Student: The target is a GNAT superfamily N-acetyltransferase from Micromonosporaceae.

Target sequence: MNGSSTPRPRRATLDDVRSVVYLLELMHDENATARDTGPEDAALLAEILAQTGRELLVIEDPDGRVAGTVDVVITRNLSRNRSPWAIVENLVVRPEERGRGYGRALMEEAARIATAAGCYKIQLVSNNARREAHGLYRSLGFNADVSGFRRYLSPVRHY

Starting minibinder: SSLSNEEKERKLRRLLETLREALERLRRRGRRGAEPDPDEDRQVFRDVIEAVELIYELDSPDSRKRELLRELAAVDREIQELREAARQ

Co-folded model of the target and the binder:
């Protein structure tokens, strides 16, 4: 059967914990290998899944494997006629699955969710070195007309 | 912890049953348009966490643990969907 169409992203569930952890590690180390997850990982995922305004999405490849993820935070707001706004973090697709439209599908679903929640904007900050991703964001209607500023508050290398 | 593997499995089964009962209560509250109950929401979360811990503590093959986690995930997913719908 011809099963090559890109499926629609879905919300993560607790049984995605290993896949999601692996994908997030790939963001920081392209040579990461899947590790066994522990109860701490699953408990944190359970907390995230119960968090109001948090939408952790995954997308499956045709074989049912999780190929990518994105995290959407919807923030309540007293400004803009009390319209919320959304922040996107942690967009990642497995390297061997890139070029198949998964990143686009994830971002389109994030935008749909944000729109349905009444958000007046959806925003992200992207490393300047990620030029292919910037092309995707522009094609989805993101503007780069503002400066993004980022300050690291803790020593992340202490892993 | 100090529970036997058999006791852990029985406790896990009771937790899953409790969560399914909570899911049914949430379905009824949604149909009536009732307000969320924060105490029930907190108890559901504690039950999910305890179930996760028991699954990882079981002396069972990884395939069995994944099966149990899928079962728990299915119940939790429905609960979260109902909570999300009630937010509207």
């Amino acid at each position: 059967m011809n099963g090559s169409s890109t499926p629609r992203p879905r919300r993560a569930t607790l049984d995605d914990v290993r896949s999601v952890v692996y994908l997030l590690e790939l963001m920081h180390d392209e040579n990461a290998t899947a590790r066994d997850t522990g109860p701490e990982d699953a408990a944190l995922l359970a907390e995230i899944l119960a968090q109001t305004g948090r939408e952790l999405l995954v997308i499956e490849d045709p074989d049912g494997r999780v190929a990518g993820t994105v995290d959407v935070v919807i923030t309540r707001n007293l400004s803009r006629n009390r319209s919320p706004w959304a922040i996107v973090e942690n967009l990642v697709v497995r390297p061997e699955e890139r070029g198949r439209g998964y990143g686009r599908a994830l971002m389109e679903e994030a935008a749909r969710i944000a729109t349905a929640a009444g958000c007046y904007k959806i925003q992200l900050v992207s490393n300047n070195a990620r030029r292919e991703a910037h092309g995707l964001y522009r094609s989805l209607g993101f503007n780069a007309d503002v400066s993004g500023f980022r300050r690291y508050l803790s020593p992340v290398r202490h892993y | 912890s100090s529970l036997s593997n058999e006791e852990k499995e029985r406790k896990l089964r009771r937790l899953l049953e409790t969560l399914r009962e909570a899911l049914e209560r949430l379905r009824r509250r949604g149909r009536r348009g009732a307000e969320p109950d924060p105490d029930e929401d907190r108890q559901v979360f504690r039950d999910v966490i305890e179930a996760v811990e028991l699954i990882y503590e079981l002396d069972s093959p990884d395939s069995r643990k994944r099966e149990l986690l899928r079962e728990l995930a299915a119940v939790d997913r429905e609960i979260q969907e109902l909570r999300e719908a009630a937010r509207q």

Tutor: All structures and binding outcomes here are computed predictions, not measurements.

Student: What comes of changing the binder's glutamate 53 to tyrosine, alanine 73 to serine and aspartate 76 to histidine?

Tutor: A predicted gain, making this the working design. On helix 2, Tyr53 rests against target Pro39, where glutamate has no lasting contact. On helix 3, Ser73 adds hydrogen bonds that alanine's methyl cannot make, to the target's Asp15 and Leu14 backbone. His76 keeps aspartate's contact with target Leu14 and also reaches Ala46, plausibly suiting these nonpolar neighbours better than a negative charge does. The three contributions cannot be separated.

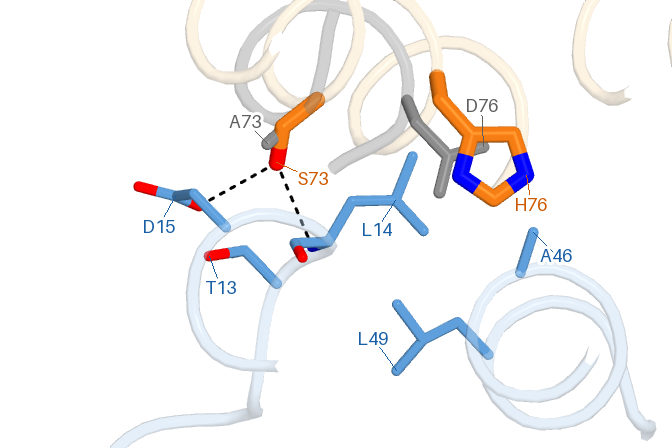
Alanine 73 to serine and aspartate 76 to histidine, old side chains gray and new orange, with target Leu14, Asp15 and Ala46 in blue. The close-ups each come from a single predicted structure, whose polar contacts are dashed; some don't hold up in repeat predictions, and the text doesn't count them.

Student: What about tyrosine 53 to leucine, arginine 70 to tyrosine and arginine 77 to glutamine?

Tutor: Predicted binding is greatly reduced. The original residues touch target Pro39, Asp15 and, lightly, Thr13, respectively. The variant cannot be placed reliably, so contacts cannot identify the cause.

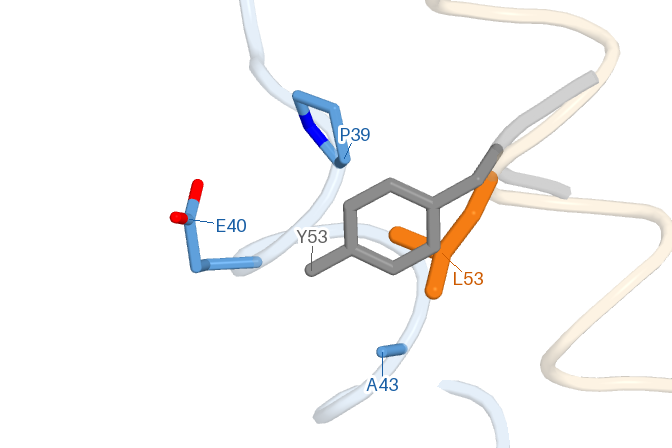
Tyrosine 53 to leucine, near target Pro39, Glu40 and Ala43.

Student: And glutamine 80 to valine with glutamate 84 to arginine?

Tutor: This variant is predicted to bind better, and both helix 3 substitutions are kept. Val80 retains glutamine's contact with target Ala50 and adds Leu49. Where Glu84 only grazes target Thr52, Arg84 forms a salt bridge with target Glu55, though it also lies against the target's positive Arg11. Charge pairing and extra nonpolar contact may both help.

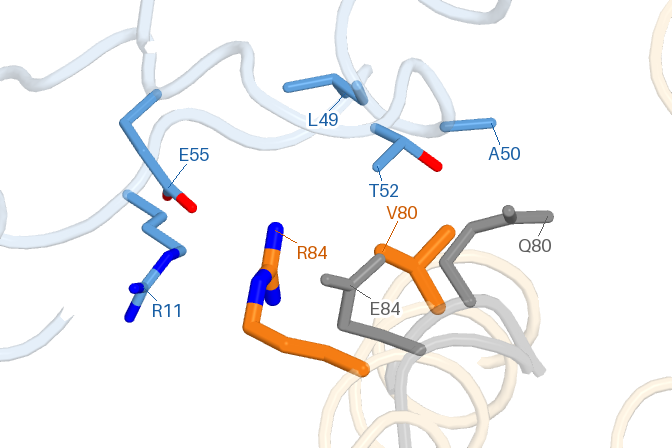
Glutamine 80 to valine and glutamate 84 to arginine, with target Arg11, Leu49, Ala50 and Glu55.

Student: How does alanine 34 to glutamate fare alongside serine 73 to asparagine?

Tutor: It gives a large predicted loss. Binder position 34, in a loop, has no stable target contact either way. Asn73 keeps serine's hydrogen bonds except the one to the target's Asp15 backbone, and binder Arg70 loses its contact with that aspartate. These modest shifts hardly explain the size of the loss.

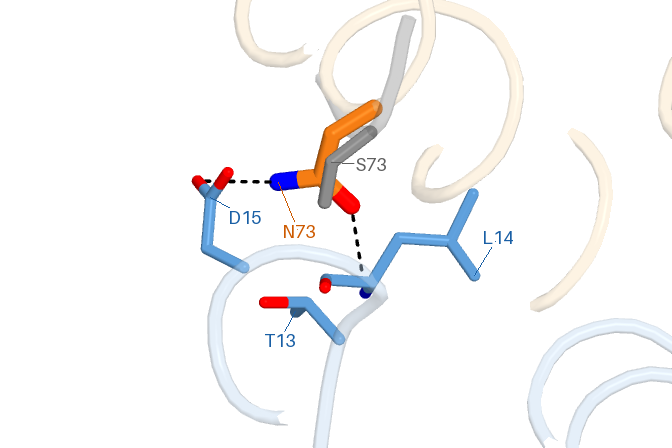
Serine 73 to asparagine, beside target Thr13, Leu14 and Asp15.

Student: Suppose we change leucine 69 to aspartate and serine 73 to leucine.

Tutor: The variant is predicted to bind far worse, with no dependable bound arrangement. Leu69, on helix 3, skims target Leu14, Asp15 and Val17, so an aspartate there might repel Asp15. Leucine at 73 also lacks serine's hydrogen-bonding hydroxyl.

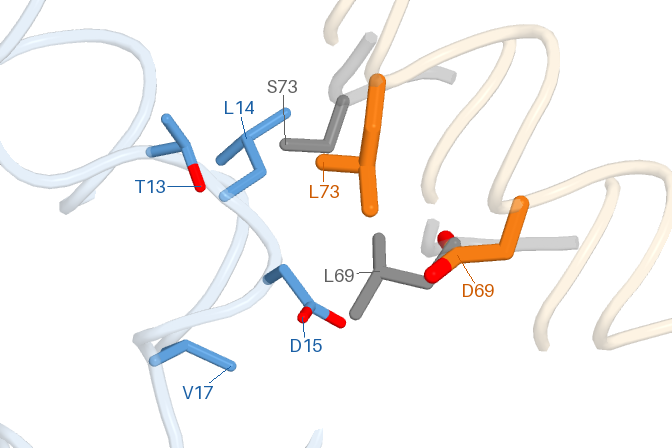
Leucine 69 to aspartate and serine 73 to leucine, with target Leu14, Asp15 and Val17.

Student: What happens with alanine 22 to serine and leucine 69 to phenylalanine?

Tutor: Predicted binding is improved, and both enter the working design. Phe69 turns leucine's glancing contacts into packing against target Leu14 and Ala42, although binder Arg70 and Ser73 lose packing against target Asp15. Position 22, on helix 1, makes no lasting target contact before or after, so the larger aromatic side chain is the likelier cause, though it is not tested alone.

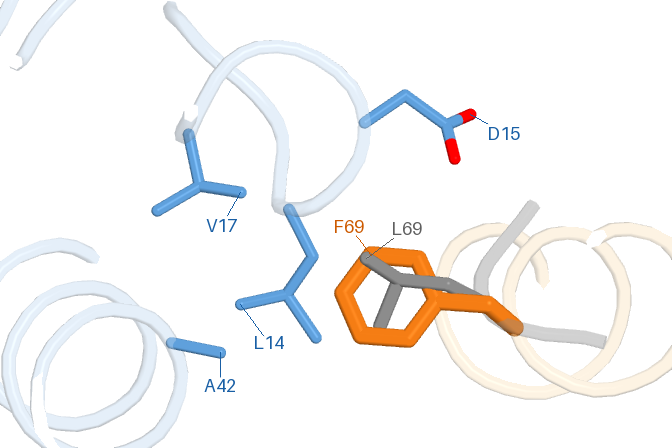
Leucine 69 to phenylalanine, with target Leu14, Val17 and Ala42.

Student: And leucine 72 to isoleucine with serine 73 to methionine?

Tutor: That pair is predicted to diminish binding sharply, and its placement is uncertain. In the working design, both helix 3 residues touch target Leu14, and Ser73 hydrogen-bonds to target Asp15. Losing the hydroxyl, adding bulk or altering the branching at 72 could spoil that fit.

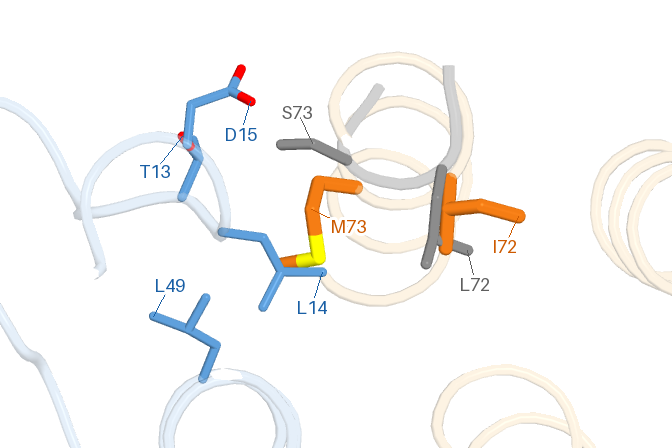
Leucine 72 to isoleucine and serine 73 to methionine, overlaid on the working design's pose near target Leu14, Asp15 and Leu49.

Student: What about tyrosine 56 to methionine and serine 73 to tryptophan?

Tutor: A large predicted loss, with no trustworthy model of the complex. Tyr56, on helix 2, lies against target Gly38, Pro39 and Ala42. Methionine gives up that flat ring, while tryptophan may be too big for serine's place.

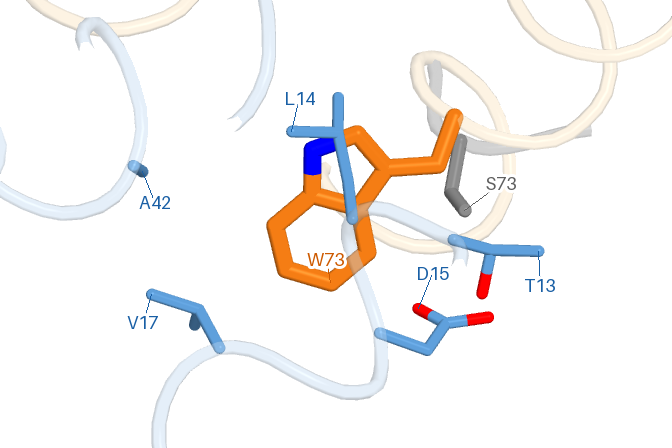
Serine 73 to tryptophan, overlaid on the working design's pose near target Leu14 and Asp15.

Student: How about tyrosine 56 to asparagine and arginine 70 to glutamine?

Tutor: Predicted binding is much reduced. Asn56 reaches only target Pro39, losing Gly38 and Ala42, while position 70 on helix 3 just brushes target Asp15 either way. A short polar side chain probably covers this patch less well than a ring.

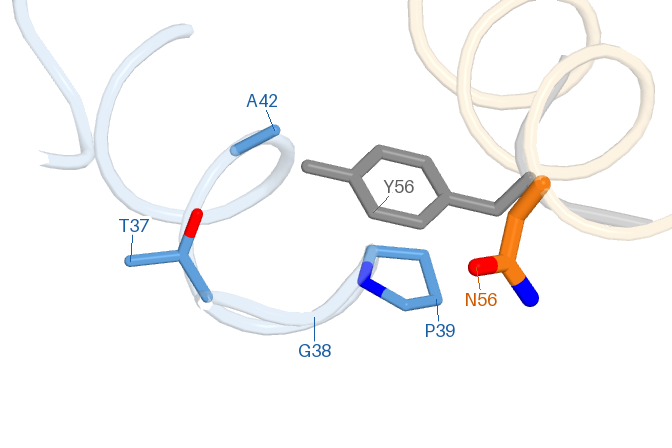
Tyrosine 56 to asparagine, beside target Gly38, Pro39 and Ala42.

Student: And tyrosine 56 to phenylalanine with arginine 70 to valine?

Tutor: This variant is predicted to bind worse. Phe56 holds target Gly38 and Pro39 but loses Ala42. Val70, like arginine, only grazes target Asp15, and binder Ser73 loses its hydrogen bond to that side chain. Keeping a ring may explain why the loss is milder than with asparagine, but the accompanying substitution differs too.

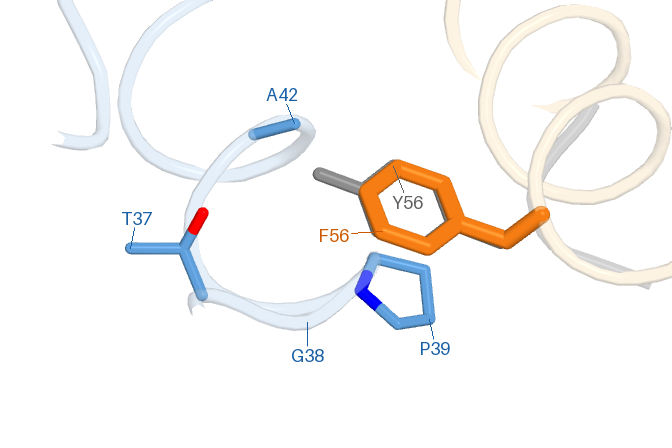
Tyrosine 56 to phenylalanine, beside target Gly38, Pro39 and Ala42.

Student: What follows from serine 73 to valine and arginine 84 to aspartate?

Tutor: A steep predicted loss. Val73 touches target Leu14 and Asp15 without serine's hydrogen bonds. Asp84 gives up the salt bridge to target Glu55 and scarcely reaches Arg11. Binder Tyr56 and His76 also lose packing, so the damage appears spread across the interface.

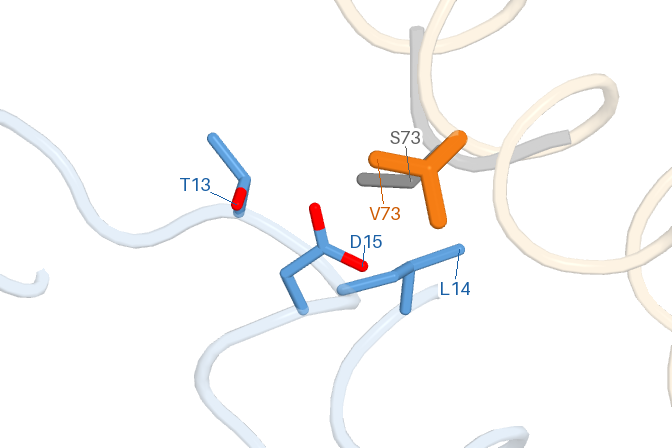
Serine 73 to valine, with target Thr13, Leu14 and Asp15.

Student: What about leucine 72 to lysine and arginine 84 to lysine?

Tutor: They are predicted to diminish binding greatly, and no reliable complex emerges. Lys84 keeps the positive charge that pairs with target Glu55, though with a different shape. Lys72 brings a charge to a nonpolar contact with target Leu14, which seems more disruptive, but either could be responsible.

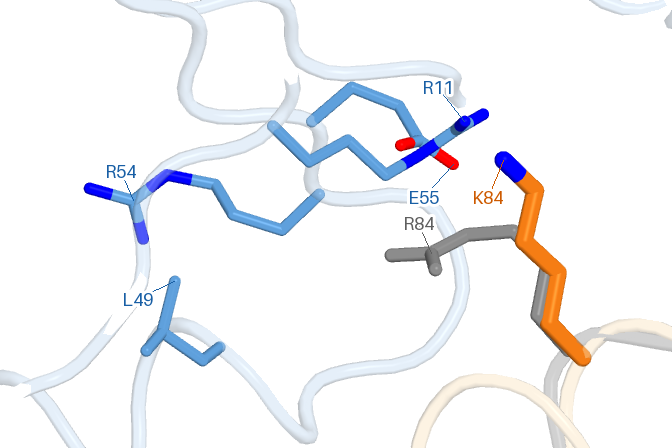
Arginine 84 to lysine, overlaid on the working design's pose near target Arg11 and Glu55.

Student: And arginine 46 to alanine, tyrosine 53 to glycine and arginine 77 to glutamine?

Tutor: Predicted binding is reduced. Position 46, on helix 2, has no persistent target contact either way, and Gln77 on helix 3 meets target Thr13 as arginine does. Gly53 loses target Pro39 and may loosen its helix. Binder Tyr56 loses target Ala42, and Ser73 its bond to the target's Asp15 side chain. New contacts from binder Phe45 and Arg87 apparently do not compensate.

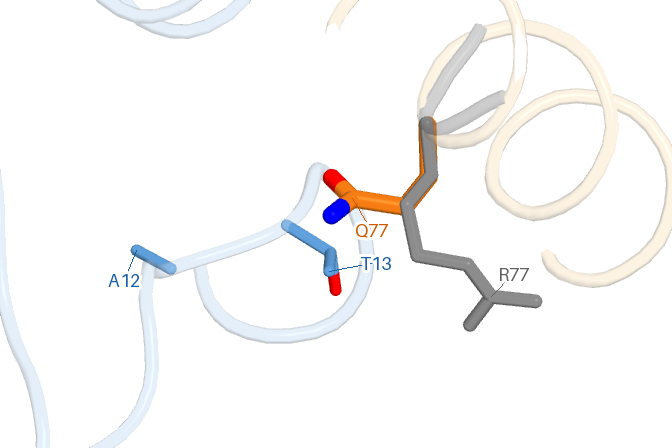
Arginine 77 to glutamine, near target Ala12 and Thr13.

Student: How do valine 48 to leucine and tyrosine 56 to lysine fare?

Tutor: The variant is predicted to bind much worse, and its position on the target is unresolved. Val48, on helix 2, only skims target Ala46. Lysine may be a poor replacement for the ring against target Gly38, Pro39 and Ala42, although the larger Leu48 could also contribute.

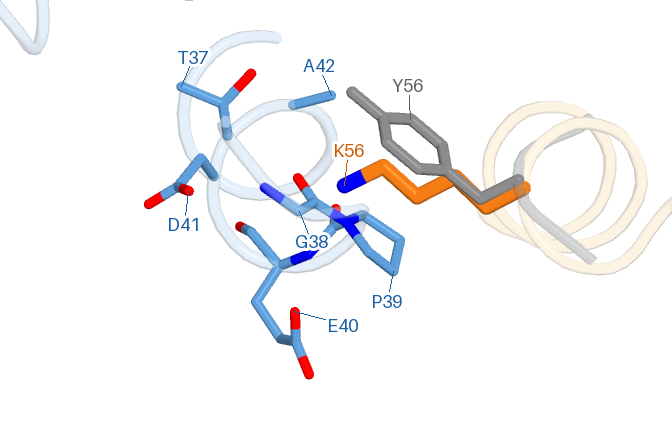
Tyrosine 56 to lysine, overlaid on the working design's pose near target Gly38, Pro39 and Ala42.

Student: What about phenylalanine 45 to leucine and valine 52 to leucine?

Tutor: Together they are predicted to boost binding, and both helix 2 substitutions are kept. Phe45 hardly reaches target Ala46, whereas Leu45 settles against Ala46 and Glu47. Leu52 meets target Ala42 and Ala43, where valine meets Pro39 and Ala42. The leucines may fit this alanine-rich target helix better, even though binder Tyr56, Phe69 and Val80 lose some packing.

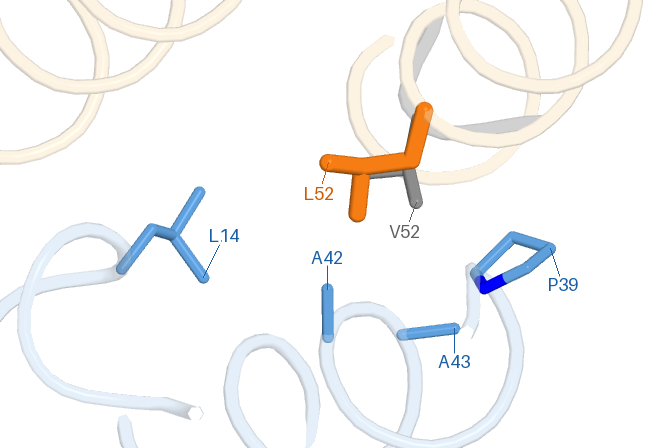
Valine 52 to leucine, with target Pro39, Ala42 and Ala43.

Student: Which design is best overall?

Tutor: This last variant, which is predicted to bind far better than the start and has a confidently modelled interface. It carries Ser22, Leu45, Leu52, Tyr53, Phe69, Ser73, His76, Val80 and Arg84.

Final sequence: SSLSNEEKERKLRRLLETLRESLERLRRRGRRGAEPDPDEDRQVLRDVIEALYLIYELDSPDSRKRELFRELSAVHREIVELRRAARQ

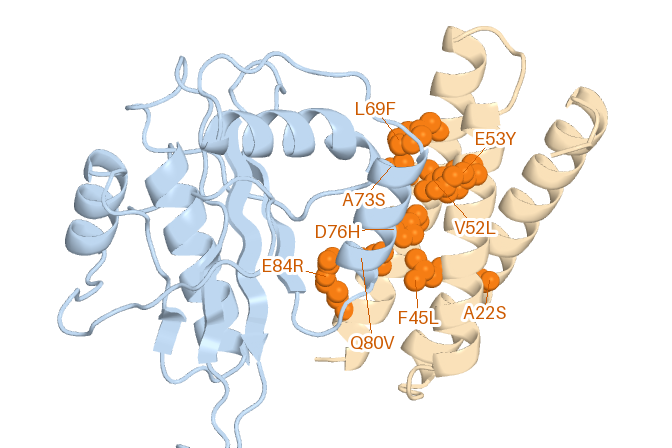
The final complex, with the target pale blue, the binder pale orange and side chains that differ from the start as orange spheres.

Student: So what does this target want from a binder?

Tutor: The predictions favor nonpolar and aromatic packing with a few polar anchors. On binder helix 2, aliphatic Leu45, Ile49 and Leu52 cover the target helix from Ala42 to Glu47, while Tyr53 and Tyr56 meet target Pro39. On helix 3, the rings of Phe69 and His76 lie against target Leu14, and the small Ser73 hydrogen-bonds to target Asp15. Farther along, Arg77 touches target Thr13, Arg84 pairs with target Glu55, and Arg87 hydrogen-bonds to target Thr52.

They disfavor variants that enlarge binder Ser73, replace Tyr53 or Tyr56, put a charge at 69 or 72, or make 84 acidic. Because every substitution comes with others, each of these preferences remains an inference.